Interviewer: The target is a HicA family addiction module toxin: MTRLPSVSSKQIIRVLRAAGFTEAPDRGKGSHRAFMKEGGGRVRLVIVPQGKDIPRGTLLAIMDQAGLTKDEFLGLL

The starting minibinder is: QRITITLPPEGDPGRELAERLQAELSKPEPDLYEVMRLDGEADRRNLRGAERAAYEAIGAILRHEDPEAARYAEEHARRLAQ

Folding the sequences together gives this model.
Amino acid sequence: MTRLPSVSSKQIIRVLRAAGFTEAPDRGKGSHRAFMKEGGGRVRLVIVPQGKDIPRGTLLAIMDQAGLTKDEFLGLL
Amino acid sequence: QRITITLPPEGDPGRELAERLQAELSKPEPDLYEVMRLDGEADRRNLRGAERAAYEAIGAILRHEDPEAARYAEEHARRLAQ
Repeated sequence: MTRLPSVSSKQIIRVLRAAGFTEAPDRGKGSHRAFMKEGGGRVRLVIVPQGKDIPRGTLLAIMDQAGLTKDEFLGLL
Repeated sequence: QRITITLPPEGDPGRELAERLQAELSKPEPDLYEVMRLDGEADRRNLRGAERAAYEAIGAILRHEDPEAARYAEEHARRLAQ
């Protein structure tokens, strides 16, 4: 049984960039960061909150949006 | 009820999920990450109408606190409508 570790926004962003996501152009300052990746004829959009200790449910939702399995996410940390 | 999302037609396999998104938006303080979780389900099940509704919901939640992120969510919803 594999447990997800506690992760920060910075760690999530690092994983998303390693998975091929790029940050959407910044036209202002918000509390969330948007990342995009094209593939399979669609665009995936992932919204990442700011924080040092992202709740597990939030992390699972981000992984779902990114199309990452638990093993893929852990492999990119 | 004051929603900004587009529900798929009755009988559409994504309709129930879109209705769950609508219910979340009806709360006094809708939870962005519950909406994101429902979006992930729509994506895994390839439910285009529900995914459109999810990004409309994300945009609605973010509109006042993070307009930039809201615009990206709304743009994505428009692409899914095509």

Designer: All structures and binding outcomes here are computed predictions, not measurements.

Interviewer: Does M36L make the binder bind the target better?

Designer: No, it is predicted to bind worse. M36, on the binder's second helix, rests against target I47, A61, I62 and Q65. With leucine, the binder has no reliable placement, perhaps because a branched side chain fits this patch less well than a slender, flexible one. The starting design remains the current lead.

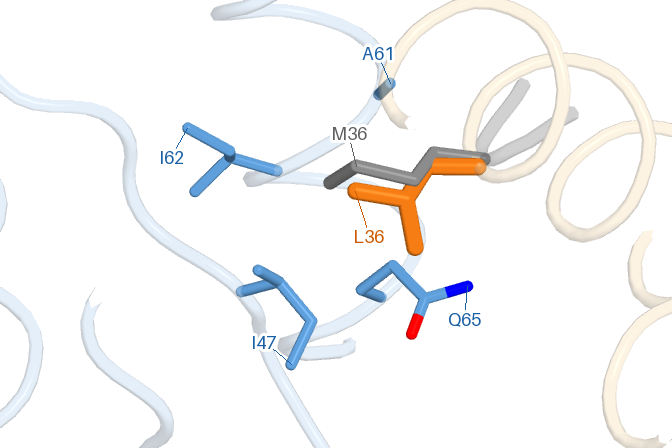
M36L is shown with the old side chain in gray, the new one in orange, and target I47, A61, I62 and Q65 in blue. These views use one predicted model apiece and draw its polar contacts as dashes; the text goes by what most predictions agree on, which may be fewer bonds.

Interviewer: Where does M36Y fall: stronger binder, weaker binder, or no change?

Designer: Weaker binder, by prediction. Methionine's contacts give way to an uncertain binding arrangement. A rigid aromatic ring may be hard to accommodate between target I47 and the helix carrying A61 and I62. Methionine stays.

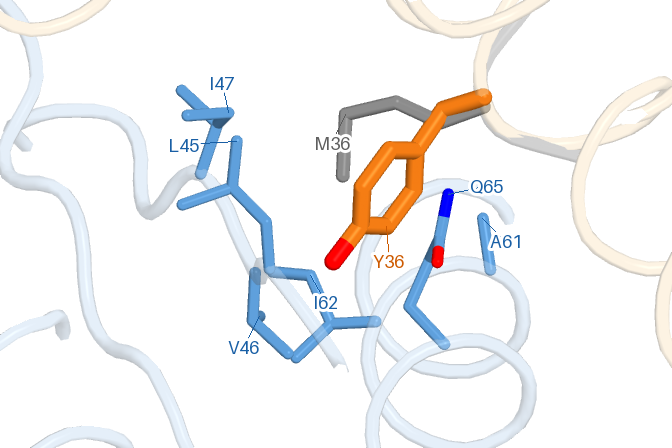
M36Y is shown with target L45, V46, I47, A61, I62 and Q65.

Interviewer: What outcome would you anticipate from L32T?

Designer: Essentially no change in predicted binding. On the second helix, leucine touches target H32, whereas the smaller threonine touches target I47. Binder Y33 also gains contact with I47, but binder Y55 stops packing against target L45. The gains and losses may cancel, and the edit is not kept.

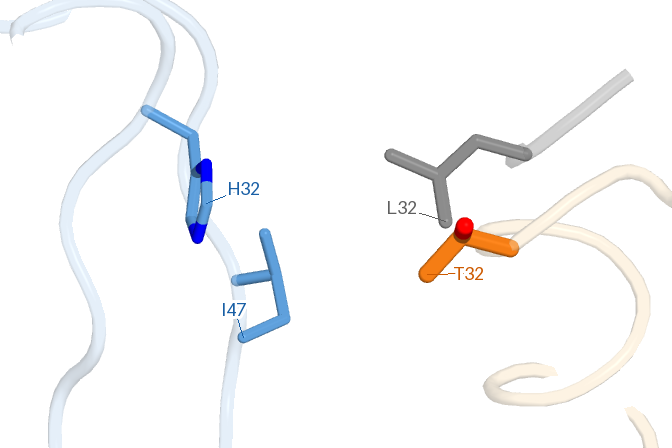
L32T appears beside target H32 and I47.

Interviewer: What does Y33M do to affinity?

Designer: It lowers the predicted affinity. Binder Y33, also on the second helix, lies against target P49 and T58, and the methionine variant cannot be placed with confidence. Methionine offers neither a ring nor a hydroxyl, and either loss could matter. The current lead stands.

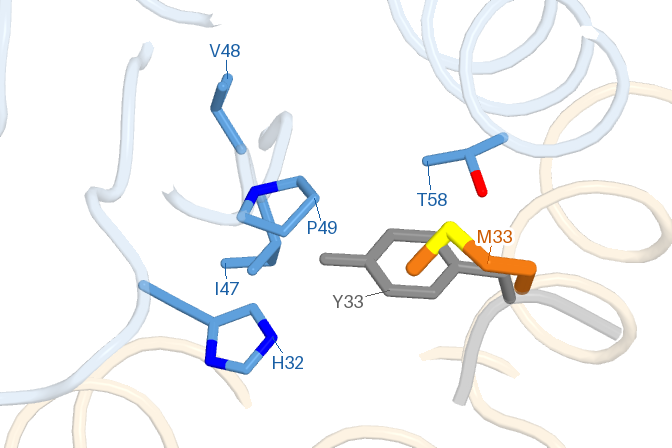
Y33M appears with target H32, I47, P49 and T58.

Interviewer: Is binding worse or better with Y72V?

Designer: Better, as modelled. On the binder's fourth helix, tyrosine contacts target A24 and P25 and hydrogen-bonds to the P25 backbone. Valine instead meets target A34 and L45. A compact hydrophobic group on these strand residues seems to serve better than a large ring reaching to the loop. This variant becomes the current lead.

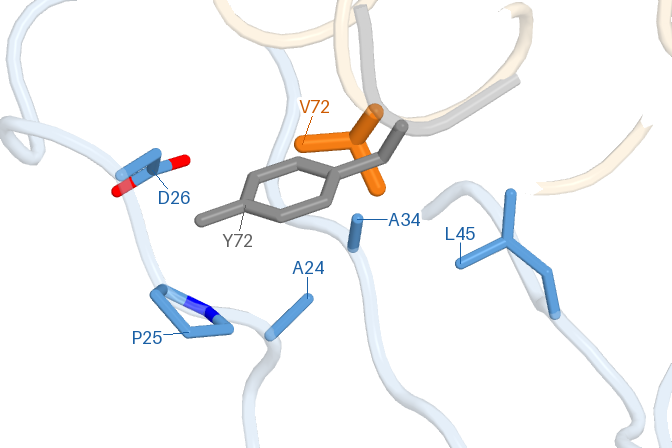
Y72V is drawn with target A24, P25, A34 and L45.

Interviewer: Would G40P count as an affinity-maturing edit?

Designer: No, it sharply erodes predicted affinity. Binder G40 only grazes target D64 and Q65, yet proline leaves no dependable complex. Proline lacks the backbone NH that a helix needs for hydrogen bonding, so it probably distorts the second helix. Glycine stays.

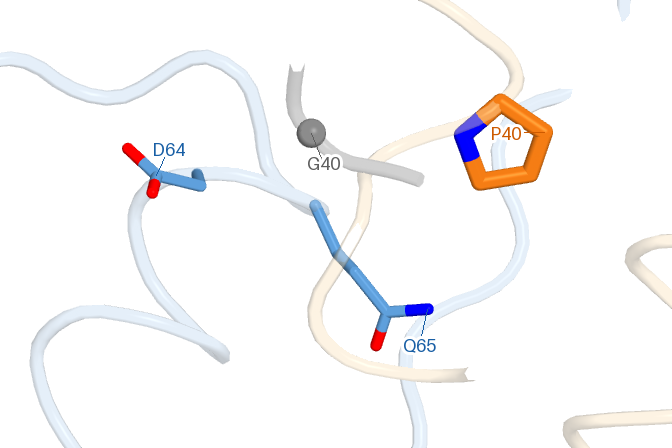
G40P is overlaid on the earlier design's pose near target D64 and Q65.

Interviewer: Does Y55F improve binding?

Designer: No, predicted binding stays about the same. On the binder's third helix, tyrosine leans on target L45 and hydrogen-bonds to its backbone. Phenylalanine keeps the packing without the bond, suggesting that the hydroxyl adds little. The current lead keeps tyrosine.

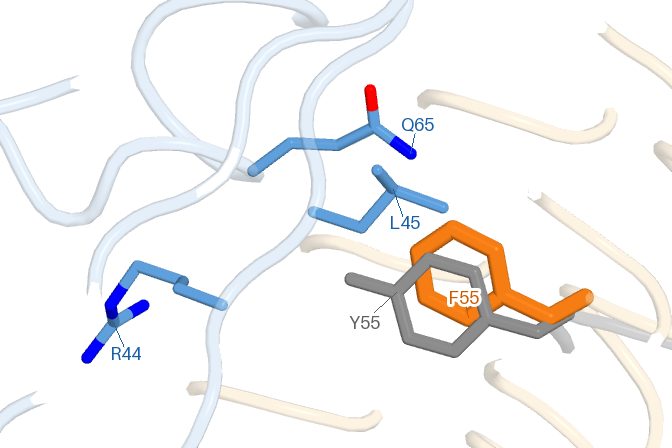
Y55F is shown with target R44, L45 and Q65.

Interviewer: How would you classify R44I: stronger, weaker, or no change?

Designer: A much weaker binder in the prediction. Binder R44, on the second helix, forms a salt bridge with target D64. Isoleucine cannot pair with that charge, and the binder's position becomes uncertain. The bridge looks important, and arginine is retained.

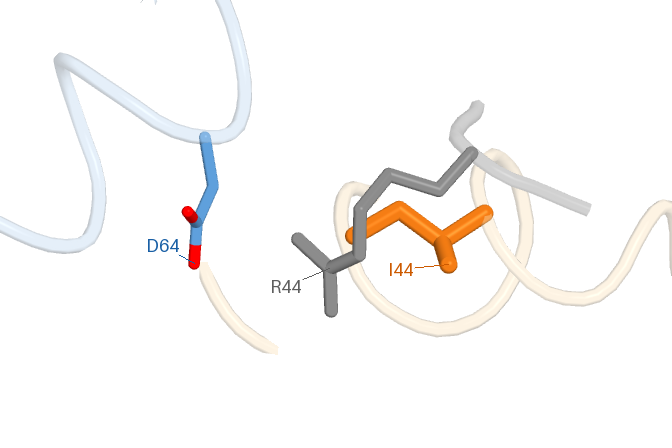
Binder edit R44I is shown with target D64.

Interviewer: What would you expect from D66F+E68Q?

Designer: Essentially no change in computed binding. Binder loop residue D66 hydrogen-bonds to target S31 and H32, while phenylalanine lies against target D26, H32, R33 and A34. On the fourth helix, E68 just brushes target D26, while glutamine makes hydrogen bonds with target P25 and D26. The binder shifts, however, and its Y55 loses target L45 while its M36 loses target I47, possibly offsetting the gains. Neither edit is kept.

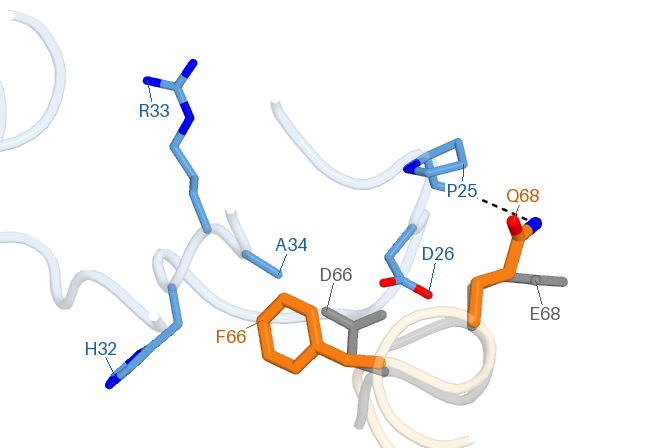
D66F+E68Q is shown with target P25, D26, H32, R33 and A34, with the old binder overlaid on the new pose.

Interviewer: How does R48N+L62Y affect affinity?

Designer: Predicted affinity drops. Both edits are on the binder's third helix, where R48 has no lasting target contact and L62 touches target H32. The variant has no trustworthy placement. Tyrosine might crowd that histidine, but the two effects cannot be separated, and both edits are dropped.

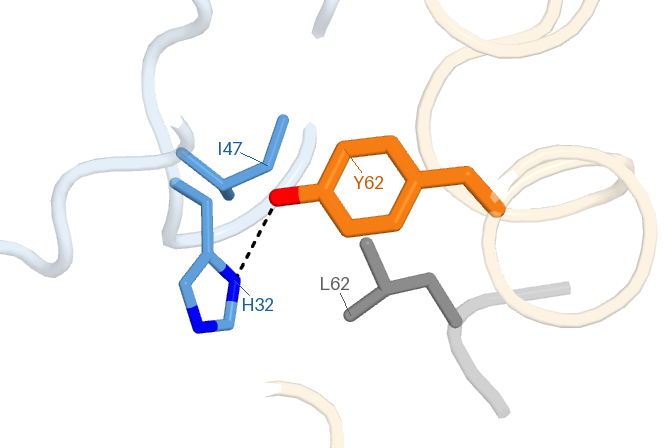
L62Y appears beside target H32 and I47.

Interviewer: Is binding worse or better with M36W+E68Q?

Designer: Far worse, by prediction. Methionine's fit against target I47, A61, I62 and Q65 gives way to a poorly defined complex. Binder E68 hardly touches the target, so tryptophan's bulk is a plausible cause, though this pair does not isolate it. The current lead is unchanged.

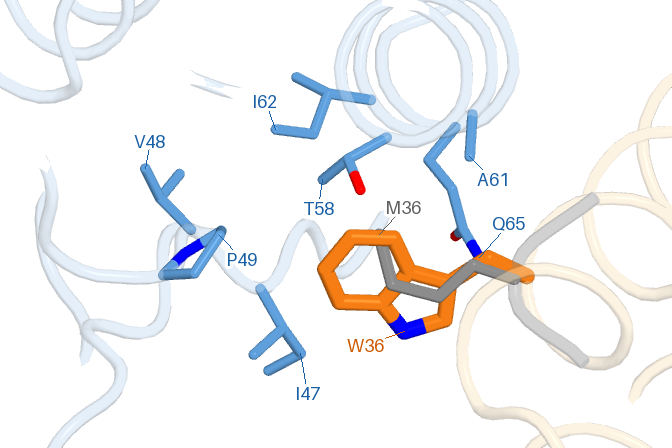
M36W is drawn with target I47, P49, T58, A61, I62 and Q65.

Interviewer: Would Y33S mature affinity?

Designer: Yes, it is predicted to. In the current lead, binder Y33 rests on target T58 and A61, and serine replaces that packing with a hydrogen bond to T58. Since methionine fares worse here, a well-placed hydroxyl may matter more than hydrophobic bulk. Y33S joins Y72V in the current lead.

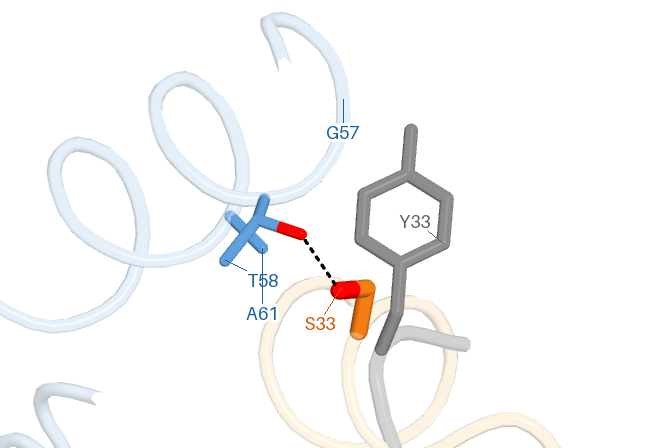
Y33S is shown with target G57, T58 and A61.

Interviewer: Does M36V make it bind better?

Designer: No, it is predicted to bind much worse. Valine is short and branches next to the backbone, so it probably cannot span target I47, A61, I62 and Q65 as methionine does. No convincing bound arrangement emerges, and the edit is discarded.

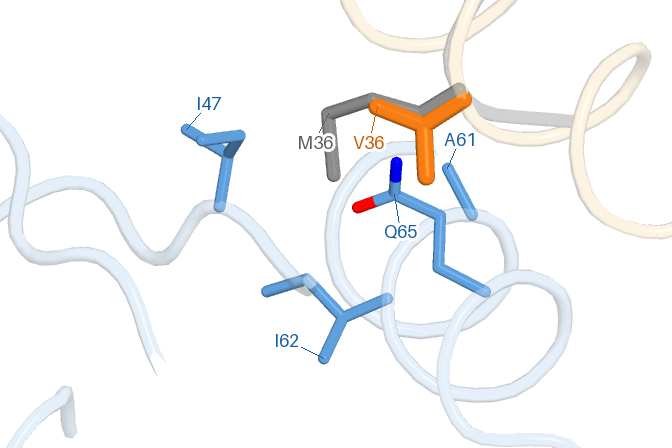
M36V is overlaid on the earlier design's pose with target I47, A61, I62 and Q65.

Interviewer: Which bin fits M36Q+D43Q: stronger, weaker, or no change?

Designer: Stronger binder, as computed. Binder Q36, unbranched like methionine, still touches target A61 and Q65, and adds hydrogen bonds to Q65 and the target I47 backbone. Further along the second helix, Q43 trades aspartate's salt bridge with target R44 for a hydrogen bond. Satisfying polar groups in a partly hydrophobic patch may help, but neither edit can take the credit alone. Both enter the current lead.

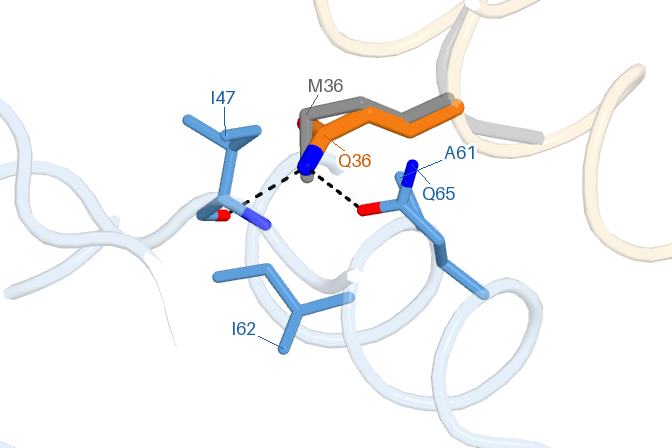
M36Q appears with target I47, A61, I62 and Q65.

Interviewer: What do you anticipate for Q43Y?

Designer: Essentially the same predicted binding. Glutamine's hydrogen bond to target R44 is lost, while tyrosine lies against target R42 and R44. Aromatic rings often pack well on arginine, which may compensate. The current lead keeps Q43.

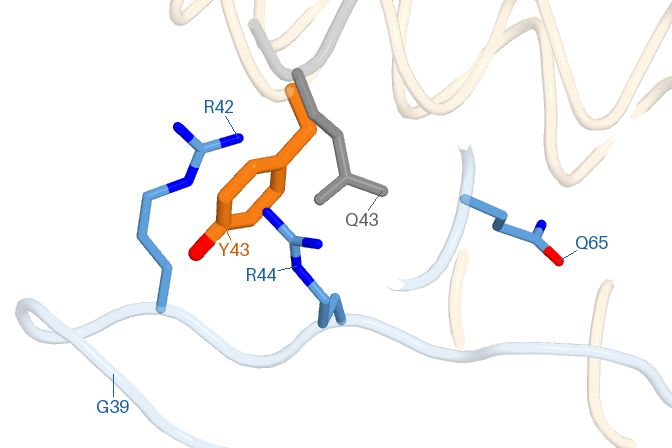
Q43Y is drawn with target G39, R42, R44 and Q65.

Interviewer: What does Q36F do to affinity?

Designer: It lowers modelled affinity. Phenylalanine contacts target I47 and T58 but cannot make glutamine's hydrogen bonds to target I47 and Q65. Binder D39 also loses its packing on Q65. Hydrophobic contact apparently does not make up for these losses, so Q36 stays.

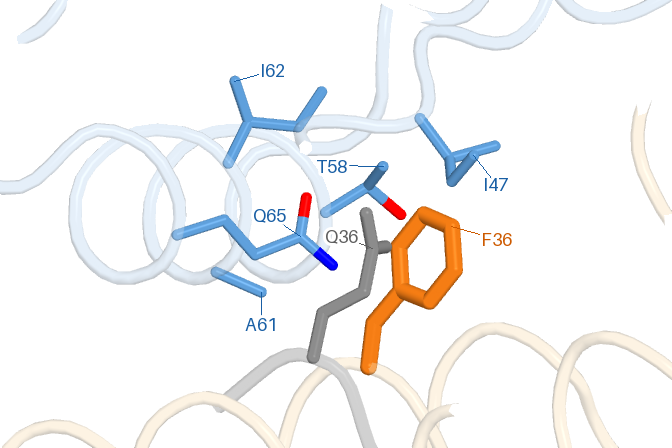
Q36F is shown with target I47, T58, A61, I62 and Q65.

Interviewer: Is binding worse or better with Y55S?

Designer: Neither; it is about unchanged in the prediction. Serine scarcely reaches target L45, giving up tyrosine's packing and hydrogen bond, and binder V72 loses L45 too. Meanwhile, binder I58 and L62 gain contact with target I47, which may balance things. The edit is not carried forward.

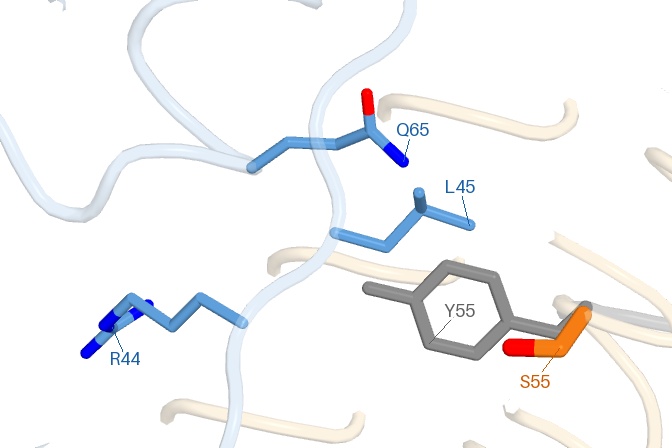
Y55S appears with target R44, L45 and Q65.

Interviewer: Would D66V+V72E be considered affinity-maturing?

Designer: No, predicted affinity falls steeply. Binder V66 touches target H32 but loses aspartate's hydrogen bonds to target S31 and H32. Binder E72 contacts the target's M36 in place of L45, putting a charge beside a hydrophobic side chain. Either edit could be costly, and neither is kept.

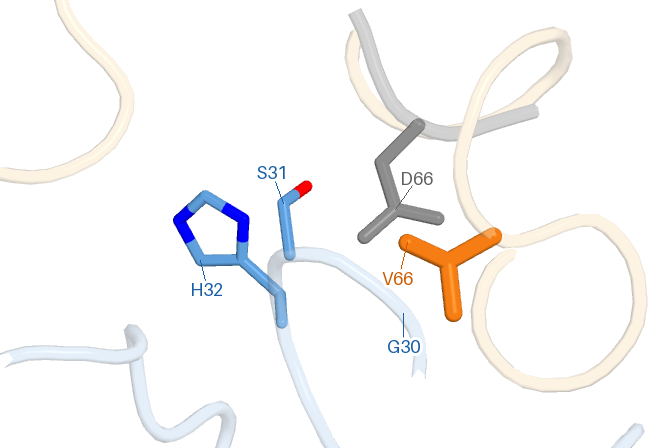
D66V is drawn with target G30, S31 and H32.

Interviewer: Does Q36E+Q43S improve binding?

Designer: No, binding is expected to be far worse, and no reliable placement remains. Glutamate resembles binder Q36 in shape, but when charged it cannot donate a hydrogen bond to the target I47 backbone. Serine may be too short to reach target R44 as Q43 does. Their separate effects are unknown, and both glutamines stay.

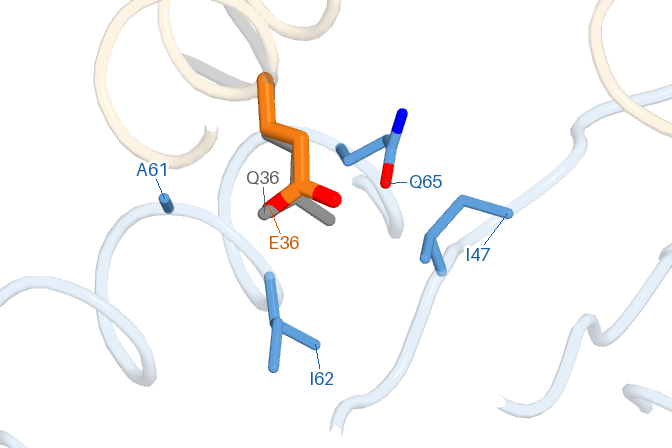
Q36E is overlaid on the earlier design's pose with target I47, A61, I62 and Q65.

Interviewer: Which design comes out best overall?

Designer: The one carrying Y33S+M36Q+D43Q+Y72V. It is predicted to bind far better than the start, with a confidently modelled interface. Its sequence is: QRITITLPPEGDPGRELAERLQAELSKPEPDLSEVQRLDGEAQRRNLRGAERAAYEAIGAILRHEDPEAARVAEEHARRLAQ

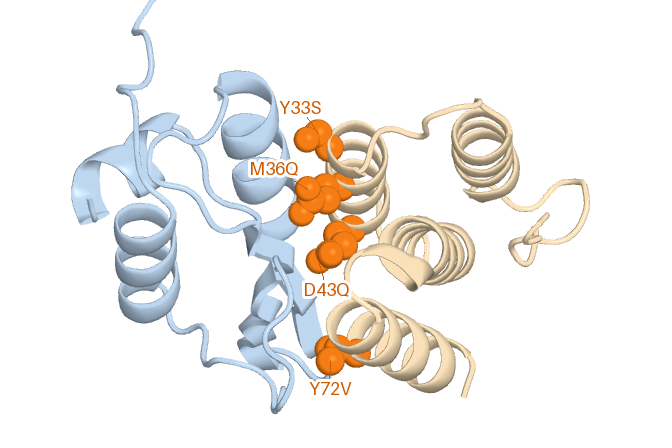
The whole final complex shows the target in pale blue, the binder in pale orange, and side chains that differ from the start as orange spheres.

Interviewer: What does this target want from a binder?

Designer: The predictions favor a second helix with well-placed polar groups: a small hydroxyl at 33 for target T58, a slender hydrogen-bond donor at 36 for target I47 and Q65, and arginine at 44 for target D64. Glutamine at 36 is favored together with glutamine at 43, which faces target R44 and can also be tyrosine.

On the fourth helix, they favor a compact hydrophobic residue at 72 against target L45. Binder L62 and D66 meet the region around target H32, although their edits come only in pairs, so their needs are less certain. Binder positions 32 and 55 tolerate the replacements tried.

The predictions argue against leucine, valine or aromatic rings at 36, methionine at 33, proline at 40, and replacing the binder's R44 with isoleucine. Glutamate at 36 or 72 also looks unfavorable, though that evidence comes only from paired edits.